A phenylalanine in a loop, its backbone free to pair with another chain, marked the binding site on HrgA, a protein from the spotted fever group. Nearby lay a helix bearing leucine, isoleucine and lysine side chains, and the target's C-terminal tail.

Target sequence: MSFFDHKTAIIKLLKTHAGKEFTASKIATWLVDTYPEEAKKKEEASNDKRLLNAKSKVRKRKIIIMIYRHTLNRLLRTI

Starting minibinder, 91 residues: MSKKDADIIVNFIDHVFYGGKPGEGPPTISLPKESPKVEAGKKVLKKYENLSFKDFLKSMKKVKKIKKRGMSDKDIKNEYNRFKFLQELYP

Predicted structure:
Amino acid sequence: MSFFDHKTAIIKLLKTHAGKEFTASKIATWLVDTYPEEAKKKEEASNDKRLLNAKSKVRKRKIIIMIYRHTLNRLLRTI
Amino acid sequence: MSKKDADIIVNFIDHVFYGGKPGEGPPTISLPKESPKVEAGKKVLKKYENLSFKDFLKSMKKVKKIKKRGMSDKDIKNEYNRFKFLQELYP
């Protein structure tokens, strides 16, 4: 199974930081930092033109975090 | 779901997903610190681990907070998804 399960990762984050409140932005940053191999897979699978045209690691990181944040905002509003 | 149990779950969802302040700012999520309120919520989650959306919807329409907020069936579907997420969080 090559699918990364965002719900399972969020559950792990919450259980290791009881009492702390997380936004989509904080979770996205944590995901990229904690699971860099999965972030690279997401980068390689993406058709996002901003990501394809990014020429530095710093800009790629910013774009990947924005992509995660969009997904997480949708998840938090509908889970 | 009993009316009492439904009230417990609605309050628990508010606590986890809005920092206790629903309708204020962007959605958030937190694992609340252990307390009698959290233990009561966990018991209700386990009691209704197999509850269908249809039955959940019926139960939620009886809840004062749900009626006061004017929540649509779609809004209650989102609450059901949060209820199921909480069951994964507290197996």
């Amino acid at each position: 199974m090559s699918f990364f399960d965002h719900k399972t990762a969020i559950i792990k984050l919450l259980k290791t930081h009881a009492g702390k409140e997380f936004t989509a932005s904080k979770i996205a940053t944590w995901l990229v930092d904690t699971y860099p191999e999965e972030a690279k897979k997401k980068e390689e699978a993406s058709n996002d033109k901003r990501l394809l045209n990014a020429k530095s690691k710093v800009r790629k990181r910013k774009i990947i975090i924005m992509i995660y944040r969009h997904t997480l905002n949708r998840l938090l509003r509908t889970i | 779901m009993s009316k009492k149990d439904a009230d417990i779950i609605v309050n628990f969802i508010d606590h986890v997903f809005y920092g206790g302040k629903p309708g204020e700012g962007p959605p958030t999520i937190s694992l609340p610190k252990e307390s009698p309120k959290v233990e009561a919520g966990k018991k209700v989650l386990k009691k209704y681990e197999n509850l269908s959306f249809k039955d959940f919807l019926k139960s939620m329409k009886k809840v004062k907070k749900i009626k006061k907020r004017g929540m649509s069936d779609k809004d209650i579907k989102n609450e059901y998804n949060r209820f199921k997420f909480l069951q994964e969080l507290y197996p």

Nothing here was measured: the structures were predicted, and each effect on binding was a model's judgement of the interface.

The starting binder met the target in two places. In a binder loop, Ile29 and Leu31 formed backbone hydrogen bonds with target Phe22 and Gly19, respectively, and both rested against target Leu14. On the binder's fifth helix, Phe85 and Leu89 covered target Ile11, Glu88 formed a salt bridge with target Lys7, and Arg82 hydrogen-bonded to the backbone of the tail. This was the first working design, the best so far against which edits were compared.

Trial 1 changed binder Pro27 to Glu and Ile29 to Phe, and the modelled interface deteriorated sharply. In the binder loop, Pro27 had rested on target Leu76 and Arg77, and Ile29 on target Leu14 and Leu76. The variant could not be placed with confidence. A ring may have been too bulky between the leucines, or losing proline may have loosened the loop, but the effects were not separable.

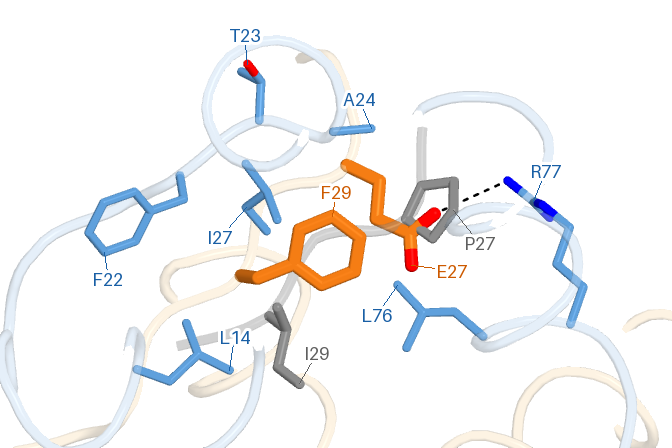
Pro27 to Glu and Ile29 to Phe near target Leu14, Phe22, Leu76 and Arg77, with old side chains gray, new ones orange and target residues blue. Only one of the repeated predictions is pictured each time, with dashes for its possible hydrogen bonds; the text counts only contacts that most of the models share.

Trial 2 changed Gly19 to Phe and Arg82 to Phe, leaving the binder less likely to bind, by the model. The loop glycine had only grazed target Glu21, whereas Arg82 had bonded to the backbone of target Leu76, Arg77 and Ile79. No reliable pose emerged. A phenylalanine side chain cannot donate those hydrogen bonds, a plausible cost, though replacing the flexible glycine may also have mattered.

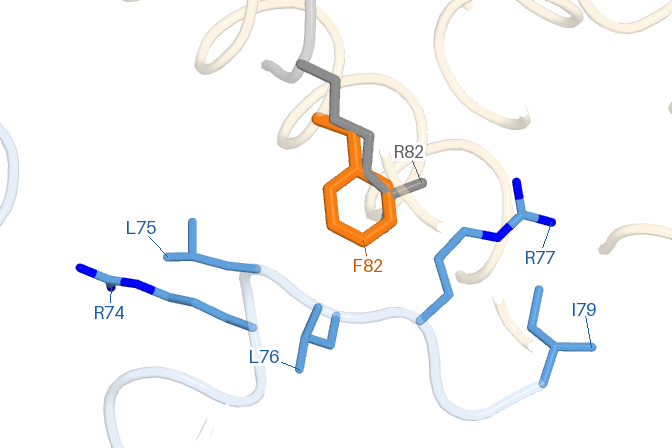
Arg82 to Phe beside target Leu76, Arg77 and Ile79.

In trial 3, Phe85 to Leu made the modelled interface deteriorate. From the fifth helix, the ring had lain against target Lys7, Ile11 and Ile79; with leucine, the binder's placement was uncertain. Since leucine is also hydrophobic, the patch seemed to need the reach or flat face of the ring.

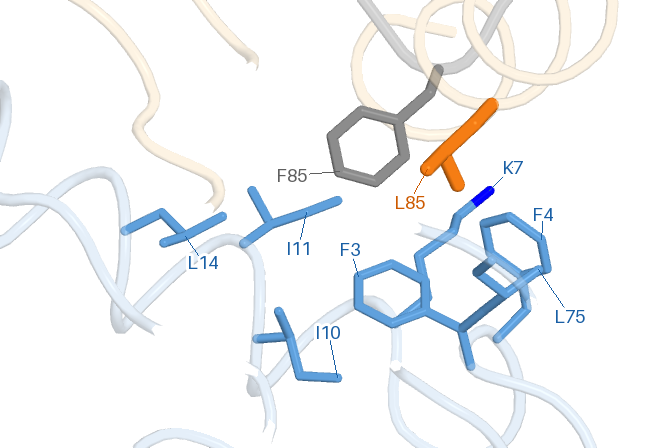
Phe85 to Leu among target Lys7, Ile10, Ile11, Leu14 and Leu75.

Trial 4, Glu88 to Tyr, lowered the predicted likelihood of binding. Glutamate had paired with target Lys7, and the tyrosine variant gave no trustworthy pose. The edit removed that charge pairing, but the trouble may instead have been a bulky, rigid ring at a polar edge better suited to flexible, charged side chains.

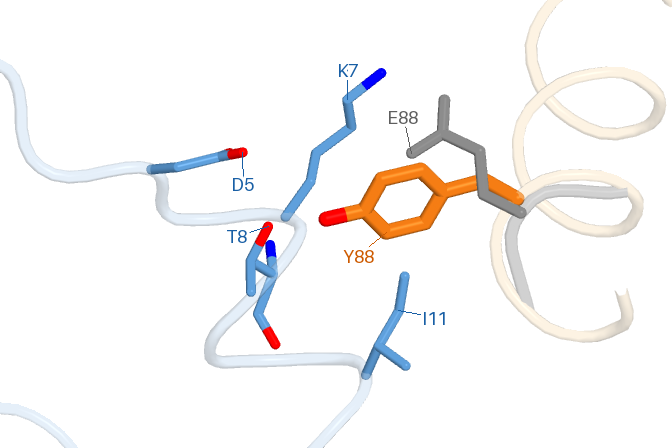
Glu88 to Tyr, laid onto the earlier design's pose, near target Asp5, Lys7, Thr8 and Ile11.

Trial 5 changed Gly20 to Ala and Pro26 to Glu, and the modelled interface improved. Neither loop residue had held a steady target contact. Ala20 still had none, but Glu26 now leaned on target Thr23. The pose shifted, bringing binder Phe17 onto target Leu75 and Leu76 and binder Thr28 onto target Phe22, while hydrogen bonds to target Glu21 and Thr78 were lost. Altered backbone flexibility may have let the loop settle differently, though neither edit could be credited alone. Both entered the working design.

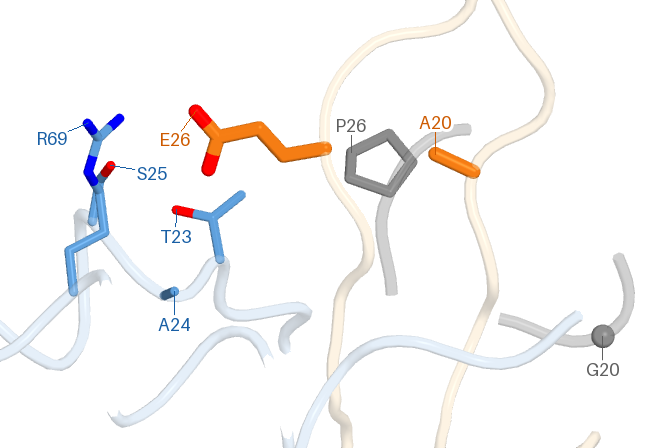
Pro26 to Glu and Gly20 to Ala, with target Thr23, Ala24, Ser25 and Arg69.

With Arg82 to Tyr in trial 6, the design became far less likely to bind, by the model. In the shifted pose, Arg82 had bonded to the backbone of target Arg74 and Leu75 and lain along Leu75 and Arg77. The variant had no dependable placement. Tyrosine's single hydroxyl was probably a poor substitute for a charged group able to reach several backbone carbonyls.

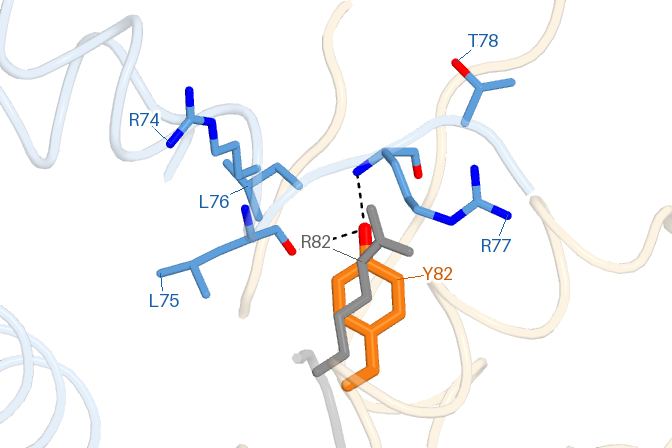
Arg82 to Tyr beside target Arg74, Leu75 and Arg77.

Trial 7 combined Asp14 to Asn with Arg82 to Ala, and the modelled interface deteriorated greatly. Asp14, in the binder's first helix, had made no steady target contact, while alanine was too short to replace arginine's bonds to the tail. No confident arrangement was found. The result fitted a need for Arg82, without excluding a cost from Asn14.

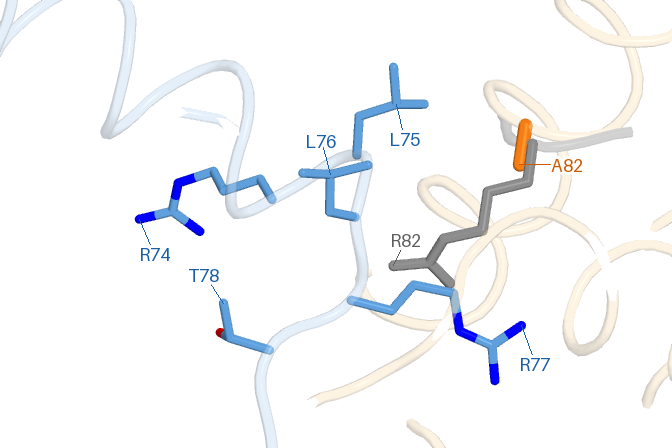
Arg82 to Ala facing target Arg74 through Thr78.

Trial 8 changed Leu31 to Gln and Glu88 to Arg; binding became less likely, by the model. Gln31 kept the backbone bond to target Gly19 but lost leucine's packing against target Leu14, Lys15 and Ala18. Arg88 gave up the salt bridge to target Lys7, instead bonding to Thr8 and touching Ile11. The pose also moved, taking binder Phe17 off the tail's leucines. A polar amide may have suited the largely nonpolar patch poorly, but either edit could have been responsible.

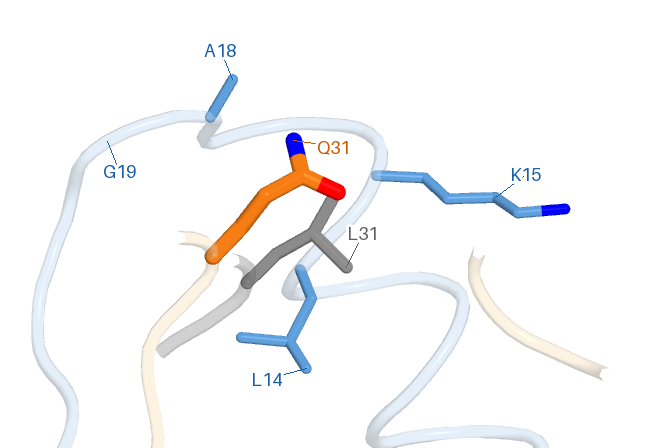
Leu31 to Gln near target Leu14, Lys15, Ala18 and Gly19.

Leu31 to Ala and Asp75 to Glu, in trial 9, left the modelled interface about level. Ala31 retained target Leu14 and the backbone bond to Gly19 but no longer reached Lys15 or Ala18. Binder position 75, on the fifth helix, had no steady contact either way. As the pose shifted, binder Glu26 gained hydrogen bonds to target Thr23 and Ser25 and a salt bridge to target Arg69, perhaps offsetting the lost packing. Neither edit was kept.

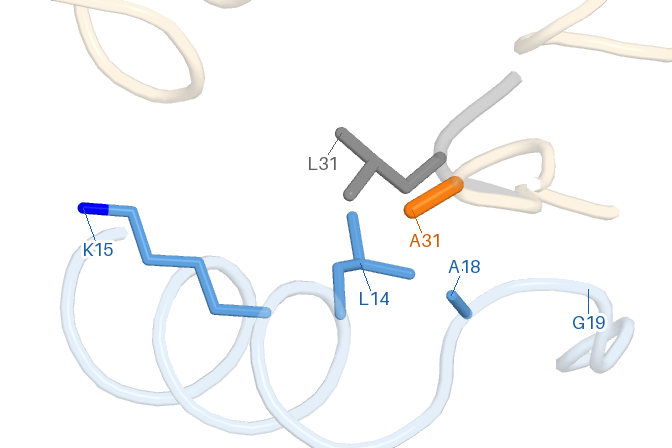
Leu31 to Ala near target Leu14, Lys15, Ala18 and Gly19.

Trial 10 changed Leu89 to Gln, and the predicted likelihood of binding fell steeply. Near the end of the fifth helix, leucine had nestled against target Ile11 and Lys15, its backbone hydrogen-bonding to that lysine. The model could not settle the glutamine variant on the target. The two side chains are similar in size, which suggested that hydrophobic character mattered here.

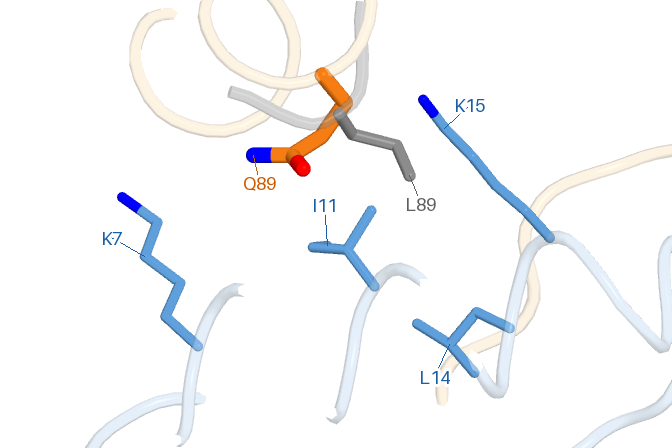
Leu89 to Gln beside target Ile11, Leu14 and Lys15.

In trial 11, Glu26 to Asp and Arg69 to Tyr made the modelled interface deteriorate. Asp26 kept the contact with target Thr23 and added a hydrogen bond to Ser25 and a salt bridge to the target's own Arg69. Binder position 69, in the fourth helix, had no steady contact before or after. These contacts did not explain the decline.

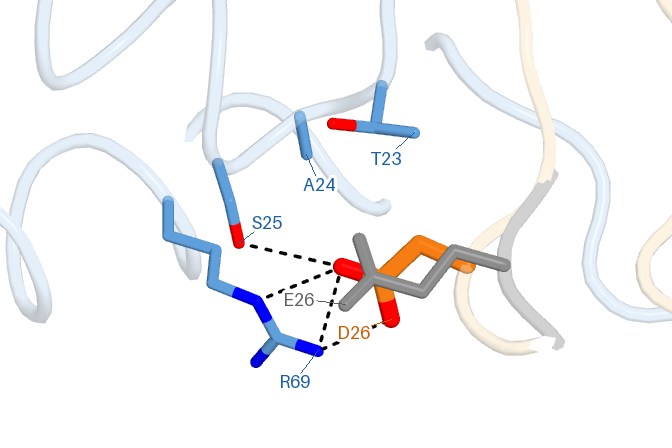
Glu26 to Asp with target Thr23, Ser25 and Arg69.

Trial 12 paired Glu26 to Ile with Phe85 to Val, and the model judged binding much less likely. Glu26 had touched only target Thr23, whereas Phe85 had spanned target Lys7, Ile10, Ile11, Leu14 and Leu75. The new pose was unreliable. Valine, small and poorly suited to helices, probably could not fill that space, in line with trial 3, although the loop edit may have added to the loss.

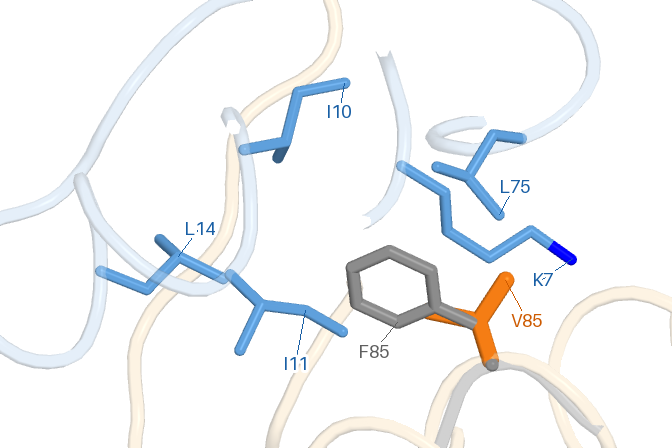
Phe85 to Val, laid onto the earlier design's pose, among target Lys7, Ile10, Ile11, Leu14 and Leu75.

In trial 13, Leu31 to Tyr improved the modelled interface. Tyrosine kept the same target partners, Leu14, Lys15 and Ala18, and the backbone bond to Gly19. Elsewhere, binder Thr28 regained its hydrogen bond to target Glu21, and binder Phe17 left target Leu76. The broader ring may have covered the patch, including the hydrocarbon stem of the lysine, more fully. Tyr31 joined the working design.

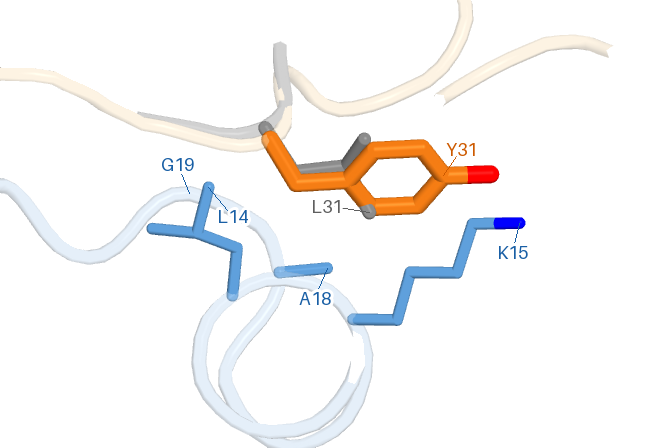
Leu31 to Tyr near target Leu14, Lys15, Ala18 and Gly19.

Trial 14 changed Phe85 to Leu and Leu89 to Glu, and the modelled interface deteriorated severely. Together the original residues had covered target Lys7, Ile11, Leu14, Lys15 and Leu75; without them, no convincing pose was found. Shrinking one and charging the other probably stripped the hydrophobic face of the helix, and any attraction between glutamate and target Lys15 did not appear to compensate.

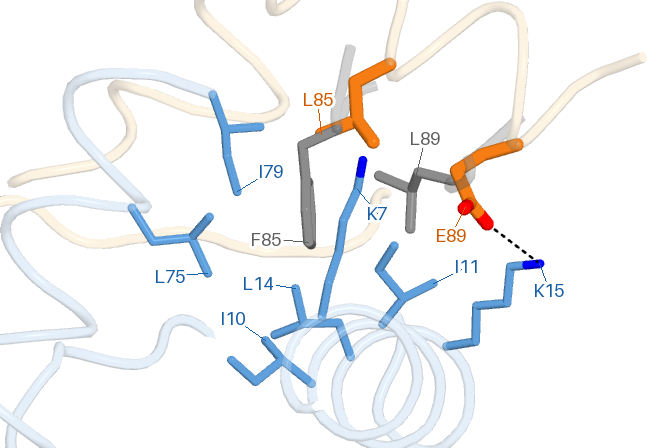
Phe85 to Leu and Leu89 to Glu against target Lys7, Ile11, Leu14, Lys15 and Leu75.

Trial 15 changed Tyr18 to Arg and Glu88 to Lys, making the design more likely to bind, by the model. In the binder loop, Tyr18 had lacked a steady contact, while Arg18 formed a salt bridge with target Glu21. Lys88 lost the bridge to target Lys7 and only brushed Asp5 and Ile11. The new charge pair may have driven the gain, though it was not tested alone, and the old one proved dispensable in this setting. Both edits were carried forward.

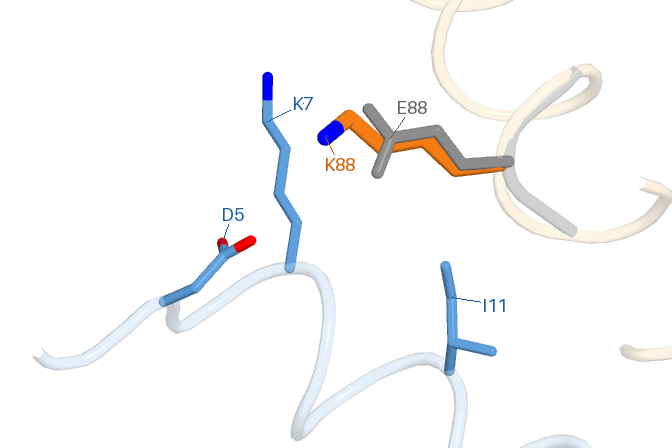
Glu88 to Lys near target Asp5, Lys7 and Ile11.

With Thr28 to Gly in trial 16, the modelled interface deteriorated. This loop threonine had hydrogen-bonded to target Glu21 and rested against Glu21 and Phe22, which glycine hardly reached. New bonds from binder Glu26 to target Thr23 and Ser25 did not make up the difference. The edit likely cost both side-chain contact and loop stiffness.

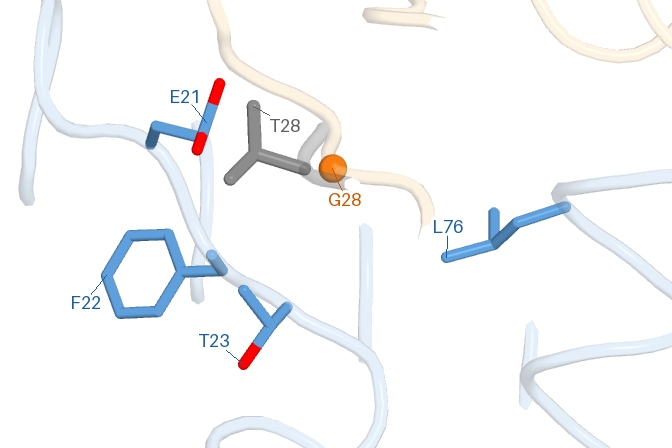
Thr28 to Gly beside target Glu21, Phe22 and Thr23.

Trial 17 combined Glu26 to Asn with Thr28 to Ile, and binding became far less likely, by the model. Glu26 had only skimmed target Thr23 and Ser25, and Asn26 held no steady contact. Ile28 still touched target Glu21 but lost the hydrogen bond and the contact with Phe22. Binder Arg82 also lost its bonds to target Arg74 and Leu75, while binder Phe17 moved from target Leu75 to Ile79. The disturbance thus seemed to spread from the loop to the grip on the tail.

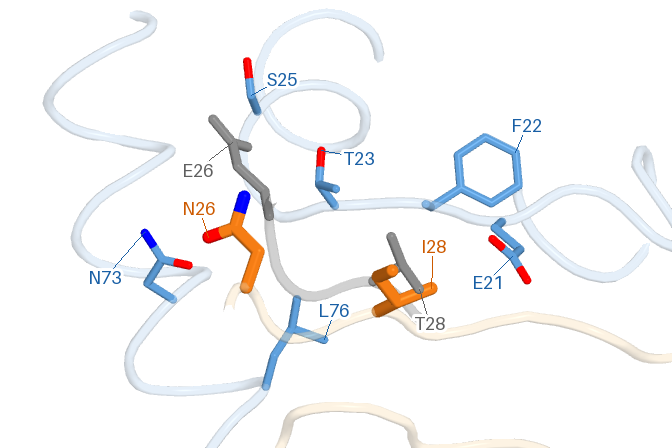
Thr28 to Ile and Glu26 to Asn with target Glu21, Phe22, Thr23 and Ser25.

Trial 18 changed Thr28 to Ile and Leu57 to Lys, and the modelled interface deteriorated. Position 57, in the binder's third helix, had no steady target contact in either form. Ile28 again touched target Glu21 without bonding to it, and binder Arg82 lost its bond to target Arg74 and its contact with Arg77. Isoleucine is branched like threonine but larger and without a hydroxyl, so a small polar group seemed preferable, although this edit was never made alone.

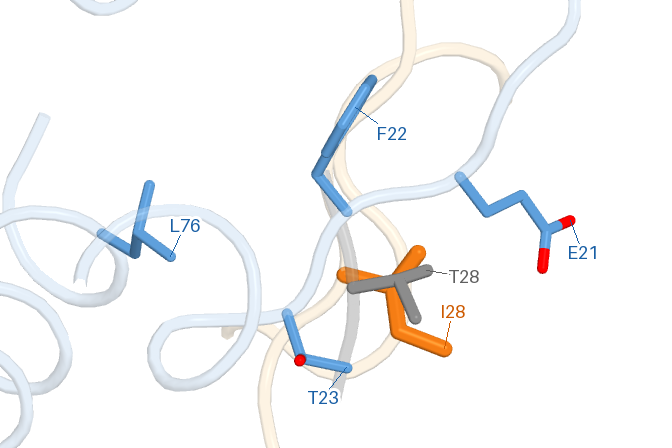
Thr28 to Ile beside target Glu21, Phe22, Thr23 and Leu76.

The best design overall was the working design from trial 15, predicted to be far more likely to bind than the start. It carried Tyr18 to Arg, Gly20 to Ala, Pro26 to Glu, Leu31 to Tyr and Glu88 to Lys, and its interface was modelled with confidence.

Final sequence: MSKKDADIIVNFIDHVFRGAKPGEGEPTISYPKESPKVEAGKKVLKKYENLSFKDFLKSMKKVKKIKKRGMSDKDIKNEYNRFKFLQKLYP

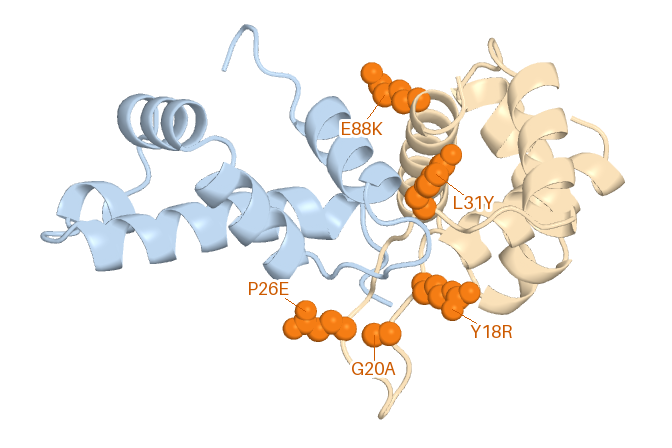
The whole final complex, with the target pale blue, the binder pale orange and side chains that differ from the start as orange spheres.

The predictions favored a binder that held the target's helix, loop and tail together. On the binder's fifth helix, that meant a large aromatic at 85 and a hydrophobic leucine at 89 over the patch around target Ile11, plus arginine at 82 to bond with the backbone of target Arg74 through Leu76. Binder Asp14 and Glu79 formed salt bridges with target Arg77, possibly easing its closeness to binder Arg69 and Arg82.

In the binder loop, the predictions favored backbone pairing with target Phe22 and Gly19 through isoleucine at 29 and tyrosine at 31, with threonine at 28 bonding to target Glu21. Arginine at 18, alanine at 20, glutamate at 26 and lysine at 88 were supported only as parts of paired edits. The changes to avoid, by the model, were replacing Arg82, shrinking Phe85, making position 89 polar, removing the hydroxyl at 28, placing tyrosine at 88, and combining glutamate at 27 with phenylalanine at 29.